# Minibinder variants against the ancillary SecYEG translocon subunit

The binder covered a mostly helical surface of the ancillary SecYEG translocon subunit from Enterobacteriaceae, centred near the C-terminal end of the target sequence. Methionines and other nonpolar side chains lay there among charged and polar ones.

Target sequence: MKLPFSAIRADQPQTLTAAEKFAADNKNTYGALAALEVAQQYVDKNELDKAAAQLSQSLAAASDENLKAVINLRLARIQVQQKKADDALKTLDTIKGEGFAAIVADLRGEALLSKGDKAGARKAWQAGVESNASPALSEMMQMKINNLSV

Starting design, a minibinder of 94 residues: SLAKAASAFGRALDIDPSDVLRLFINNVRNALDAGASDEEMRELLERLAQHFDLEDVRAFAKEVKDPEVKRYLREQAEKIDDPHIREVLEILGG

Here is the predicted structure of the unmutated complex.
Amino acid sequence: MKLPFSAIRADQPQTLTAAEKFAADNKNTYGALAALEVAQQYVDKNELDKAAAQLSQSLAAASDENLKAVINLRLARIQVQQKKADDALKTLDTIKGEGFAAIVADLRGEALLSKGDKAGARKAWQAGVESNASPALSEMMQMKINNLSV
Amino acid sequence: SLAKAASAFGRALDIDPSDVLRLFINNVRNALDAGASDEEMRELLERLAQHFDLEDVRAFAKEVKDPEVKRYLREQAEKIDDPHIREVLEILGG
Repeated sequence: MKLPFSAIRADQPQTLTAAEKFAADNKNTYGALAALEVAQQYVDKNELDKAAAQLSQSLAAASDENLKAVINLRLARIQVQQKKADDALKTLDTIKGEGFAAIVADLRGEALLSKGDKAGARKAWQAGVESNASPALSEMMQMKINNLSV
Repeated sequence: SLAKAASAFGRALDIDPSDVLRLFINNVRNALDAGASDEEMRELLERLAQHFDLEDVRAFAKEVKDPEVKRYLREQAEKIDDPHIREVLEILGG
């Protein structure tokens, strides 16, 4: 193991470069976890294209379906920030597993709202509220629905 | 890894607690503007505030600027028995 994850910081470019190389050189779970950290550093620096590219590249190395879902959730959130709502919706459609249904519904609502589709956003958040969401996540989406009325 | 994904408000899934707290304050403001009764407001506050971690609330508190909302939250905290919910409201009410 060449670098611990705690060594990756946005304010240390040499460390970020080393973490990028580690992710590229290690097509396994550890490489995918490093890619998540690298992508977060790029988001913190507002380098959204680089963050998205890092995550897209890491999907082939992620053999675990839950890890794939986490990578795709972060990618979709970045795609909304990039104002690429349609790309975000396509990314969200690839996420499998009912354990992710509520958080996918939340992000789908955000993506639809970002393109001005309030009716679509309400439907997505309502479906999330009706899903098997935790009480906290359900209340968050209900608050988002409430904010559309005003 | 799955435990992280299931944590309150999904911080491991990149949900920003400040965004959720901002939603909460907006919901309180909207309910006050709509003339919600004290009972309706208390039910709203108890249902929602239970989900916030105090560390996140303390980090967010200085963003609450509306003096009417702050005063109302302080007043409601005195009426709430649950110590966690009371502390959330006290911190947000400054």

Structures and outcomes alike were computed, with a prediction rather than an assay deciding each comparison. Each mutant was made from the best design so far and compared with it, and all replacements were in the binder.

## 1. F9Q

Next to the starting design, the F9Q mutant was predicted to bind about equally well. F9, in the binder's first helix, had no consistent contact with the target, and the glutamine only grazed target G99. The binder also shifted, and its H51 lost contact with target P135 and A136. The rearrangement brought no net gain, and the starting design was retained.

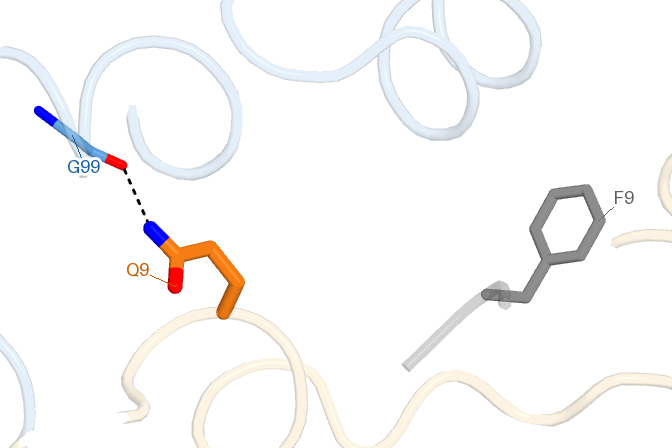
F9Q near target G99, with the old binder laid onto the new pose, the old side chain in gray, the new one in orange and the target in blue. Dashes in these pictures mark polar contacts in a single prediction; the text counts only contacts that most of the models share.

## 2. H51V

When H51V was made, predicted recognition of the target deteriorated. H51, in helix 3, had rested against target P135, A136 and E139. The mutant could not be placed reliably on the target, so its contacts were unknown. A short, branched valine probably could not span the patch that the histidine ring covered.

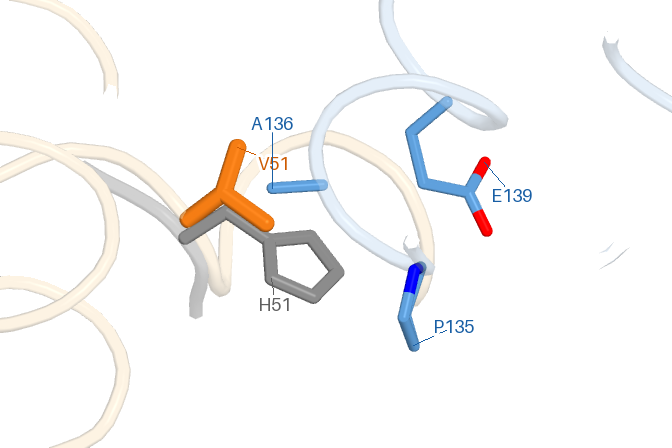
H51V with target P135, A136 and E139.

## 3. F24Y

With F24Y, modelled binding suffered greatly. F24, in helix 2, had only brushed target M143, and the mutant had no dependable binding arrangement. So faint a contact did not explain the size of the loss. The added hydroxyl may have been hard to accommodate in nonpolar surroundings.

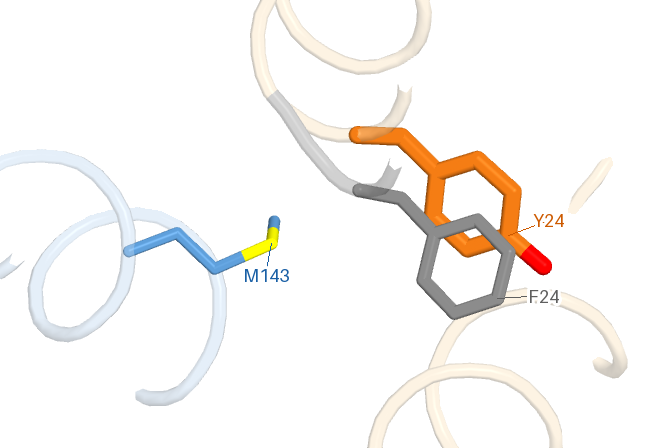
F24Y beside target M143.

## 4. N30Y

According to the structural model, N30Y decreased binding. N30, further along helix 2, had lain against V150, the last residue of the target sequence. The mutant's position on the target was uncertain, but a bulky aromatic ring may have fitted poorly where a small amide had been.

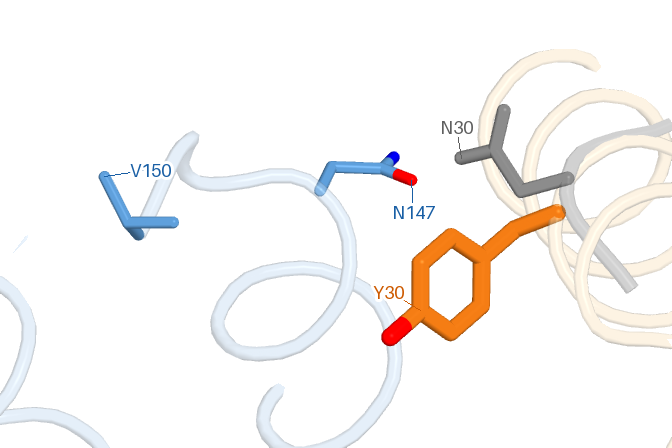
N30Y with target N147 and V150.

## 5. D14Q

Following D14Q, the complex was predicted to be less stable. D14, in the loop after helix 1, had leaned on target R77, and no clear placement emerged for the mutant. Glutamine removed a negative charge near the arginine and lengthened the side chain, but this mutant alone could not separate those effects.

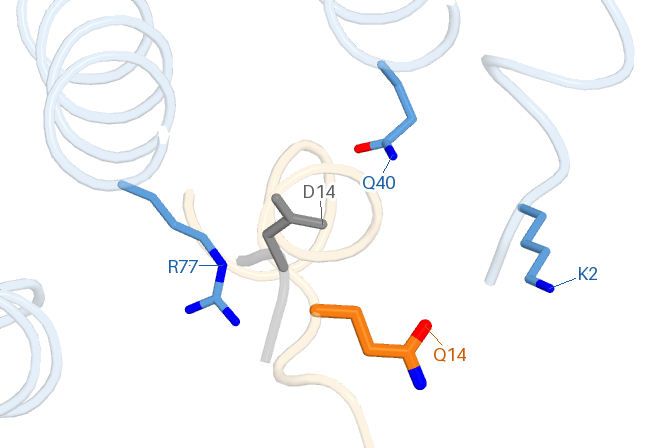
D14Q with target K2, Q40 and R77.

## 6. N27Q

Compared with the starting design, the N27Q mutant was expected to bind far worse. N27, in helix 2, had packed against target M143 and hydrogen-bonded to target N146 and N147. The mutant could not be positioned with confidence. Glutamine carried the same amide one methylene further out, which suggested that these hydrogen bonds depended on exact reach.

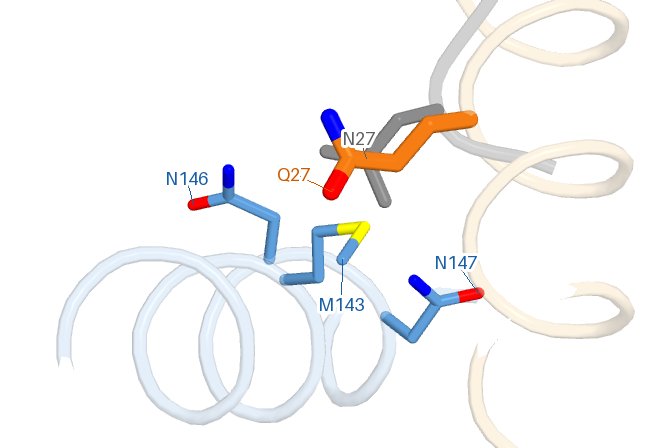
N27Q with target M143, N146 and N147.

## 7. D14G

Once D14G was made, predicted recognition of the target improved. Where aspartate had simply rested against target R77, glycine formed a backbone hydrogen bond to it. Glycine can adopt backbone angles that are unfavourable for other residues, so it may have let the loop turn toward the arginine. Since glycine was also uncharged, the earlier loss with glutamine more likely reflected loop shape than charge alone. D14G was carried forward.

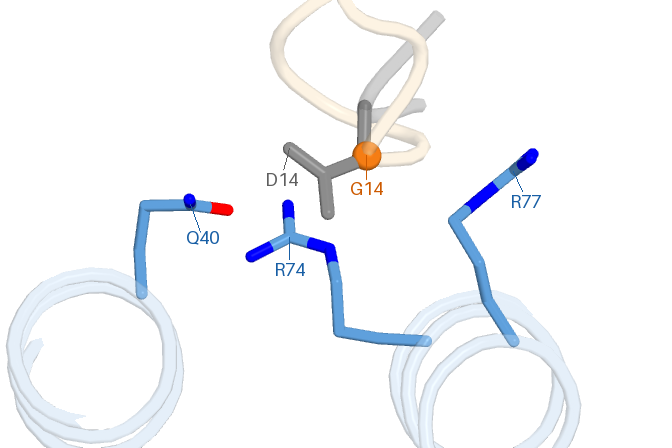
D14G with target Q40, R74 and R77.

## 8. N27M

In the case of N27M, computed binding suffered severely. In the best design so far, binder N27 packed against target M143 and hydrogen-bonded to its backbone, as well as to target N146 and N147. No trustworthy arrangement was found for the mutant. Methionine lacked the amide for those bonds and, like glutamine, was longer than asparagine, so the site appeared to need a short polar group.

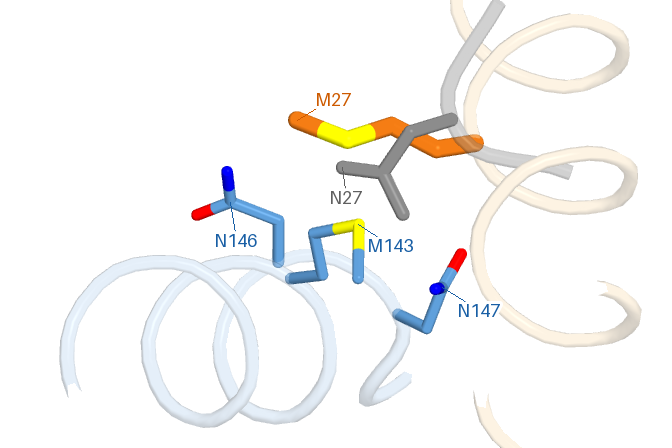
N27M with target M143, N146 and N147.

## 9. L23F

The model indicated that L23F sharply decreased binding. L23, one turn from N27 on helix 2, had nestled against target M143 and K144, whose long side chains offered a nonpolar surface. How the mutant would sit remained unresolved. A rigid ring was probably too large for the space between the binder and target helices.

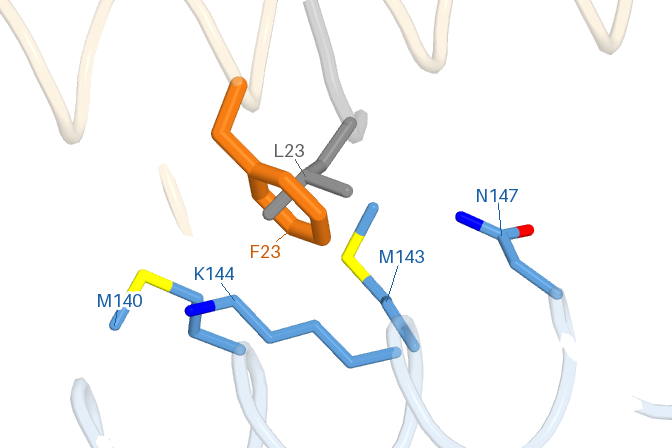
L23F with target M140, M143, K144 and N147.

## 10. L23Y

After L23Y, the modelled complex was far less stable. The leucine's packing against target M143 and K144 again gave way to an ill-defined complex. Tyrosine offered a hydroxyl to nearby polar groups, yet it shared phenylalanine's outcome, pointing to aromatic size or shape as the likely problem.

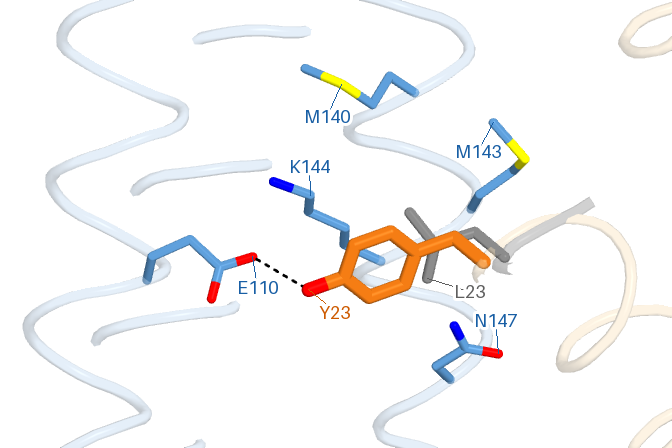
L23Y with target E110, M140, M143, K144 and N147.

## 11. R47L and L48F

Next to the best design so far, the mutant carrying R47L and L48F was predicted to bind far worse. In helix 3, R47 had formed a salt bridge with target E139, while L48 had packed against target E139 and M143. The mutant had no reliable placement. Leucine could not supply the positive charge, and phenylalanine may have crowded the interface, but neither replacement was tested alone.

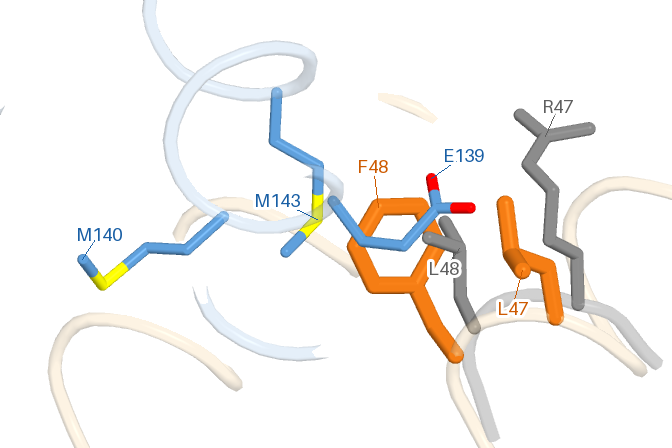
R47L and L48F with target E139, M140 and M143, the mutant laid onto the earlier design's pose.

## 12. F9Q

When F9Q was made in the design carrying D14G, predicted recognition improved greatly. In this background, binder F9 lay against target L137. Glutamine kept that contact and added a hydrogen bond to S134, in a target loop. Its methylenes and terminal amide seemed well matched to a spot where nonpolar and polar surface met.

The same replacement had made little difference in the starting design, so its value depended on D14G, perhaps because the altered loop changed how helix 1 sat. The mutant with D14G and F9Q became the best design so far.

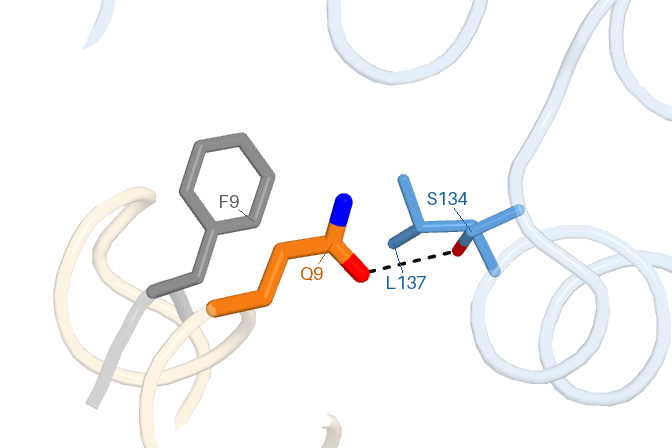
F9Q with target S134 and L137.

## 13. Y72A

As for Y72A, modelled binding was essentially unaffected. Position 72, in helix 5, made no lasting contact with the target as either tyrosine or alanine. Elsewhere, binder N30 lost its contact with target V150, suggesting that this contact contributed little and that its loss alone would not explain the N30Y result. Y72A was not kept.

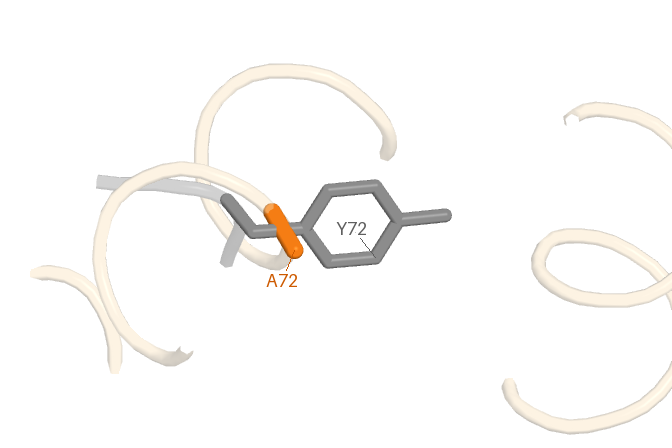
Y72A, with no target residue close enough to be drawn.

## 14. G10F and H51F

According to the model, G10F and H51F together increased binding. G10, in helix 1, had made no regular contact, whereas F10 packed against target A136 and L137. In helix 3, H51 had touched target P135 and A136 in this background, and F51 reached E139 as well.

The rings flanked the start of the same target helix and probably buried more of its nonpolar surface. This mutant did not show how the gain was divided between them. Both were carried forward, alongside D14G and F9Q.

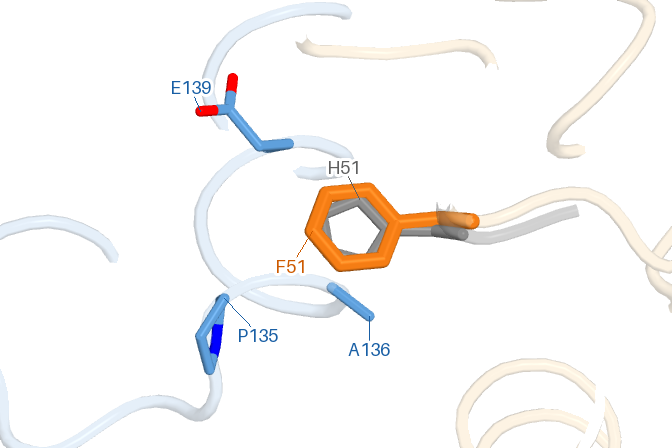
H51F with target P135, A136 and E139.

## 15. F10K

Following F10K, the predicted complex was less stable. Binder F10 had covered target A136 and L137, while lysine found no steady partner. A flexible, charged side chain was presumably a poor match for that nonpolar patch. The result supported a contribution from F10, which was retained.

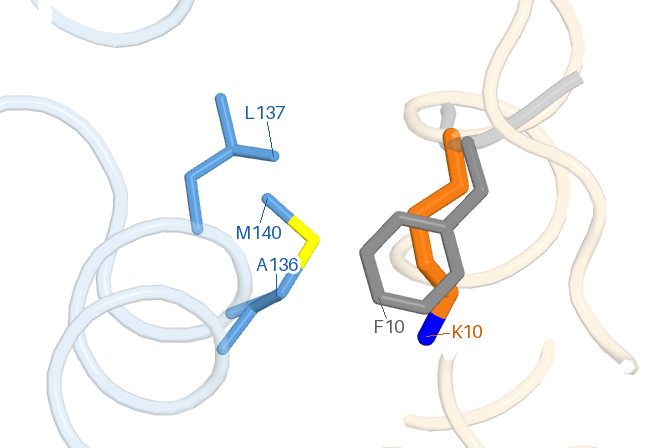
F10K with target A136, L137 and M140.

## 16. Q9F

Relative to the best design so far, the Q9F mutant was expected to bind worse. The restored phenylalanine touched target S134 and L137 but could not make glutamine's hydrogen bond to the serine. The neighbouring binder residue F10 also lost its contact with L137. Q9 therefore appeared both to supply a polar contact and to leave room for the adjacent ring, and it stayed.

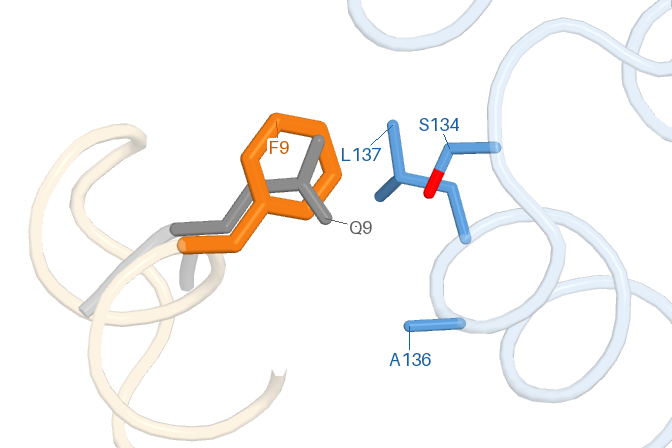
Q9F with target S134, A136 and L137.

## 17. N26S and F51Y

With N26S and F51Y made together, predicted recognition continued about unaltered. N26, in helix 2, had only skimmed target N147, and serine formed a hydrogen bond to it. Y51 lay against target P135, A136 and E139, just as F51 had.

The new hydrogen bond brought no evident benefit, possibly because it competed with water, although opposing effects of the replacements could not be excluded. Neither was carried forward.

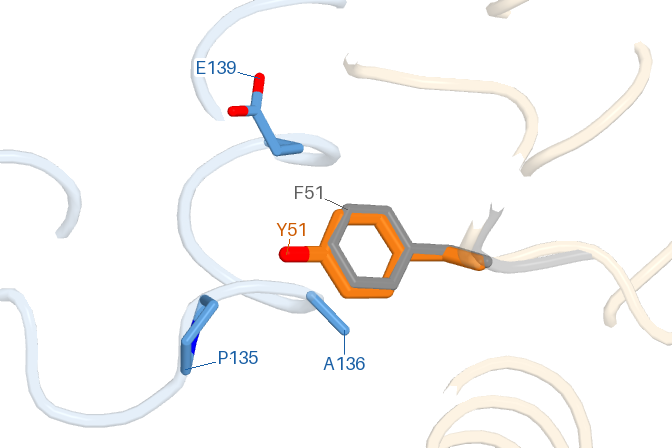
F51Y with target P135, A136 and E139.

## 18. F24Y

With F24Y introduced into the best design so far, computed binding suffered. Tyrosine packed against target M143, which phenylalanine had scarcely reached, so the contacts did not account for the loss. The drop was smaller than in the starting design but ran in the same direction. Burying a hydroxyl, or disturbing the binder's own packing, may have carried a cost in both backgrounds, and F24 was retained.

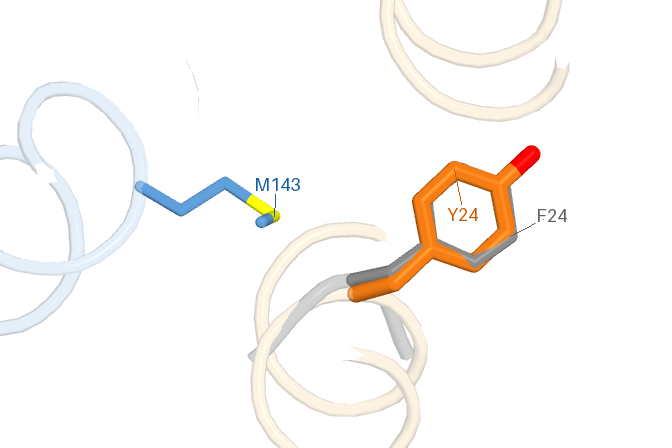
F24Y beside target M143.

## The best design

The best design overall was mutant 14, which carried F9Q, G10F, D14G and H51F. It was predicted to bind far better than the starting design, and its interface was modelled with confidence.

Final sequence: SLAKAASAQFRALGIDPSDVLRLFINNVRNALDAGASDEEMRELLERLAQFFDLEDVRAFAKEVKDPEVKRYLREQAEKIDDPHIREVLEILGG

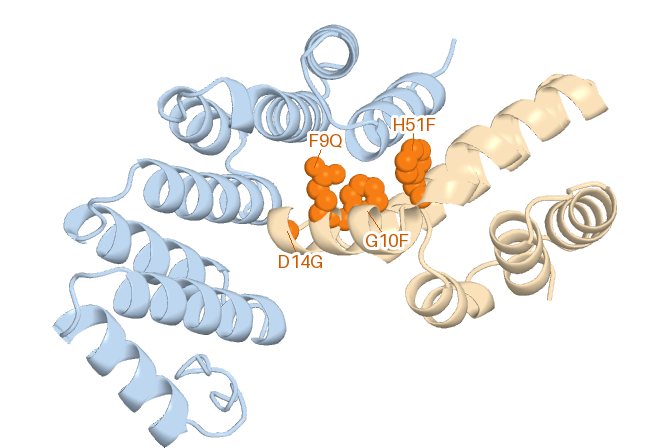
The whole final complex, with the target in pale blue, the binder in pale orange and the side chains that differ from the start as orange spheres.

## What the predictions favoured

At the centre of the interface, the predictions favoured a close fit along binder helix 2: leucine at 23 against target M143 and K144, and asparagine at 27 for hydrogen bonds to the M143 backbone, N146 and N147. Binder L13, I15 and V20 together covered target I103, L137 and M140, and the L13 backbone bonded to target R77, although these positions were never varied.

Around target residues 134 to 139, the preferred combination was glutamine at binder position 9 and aromatic rings at 10 and 51, with R47 and L48 left in place against target E139. Glycine was favoured at loop position 14, even though its own bond to target R77 was not among the final contacts. Q9 helped only once that glycine was present, so a neutral replacement could be worth revisiting after a nearby change.

The changes to avoid most were aromatic rings at 23, longer side chains at 27, and R47L combined with L48F. The predictions also went against tyrosine at 24 or 30, glutamine at 14, valine at 51, lysine at 10 and a return to phenylalanine at 9. Overall, they favoured added nonpolar bulk around target A136 and L137, while keeping the existing side-chain sizes around target M143.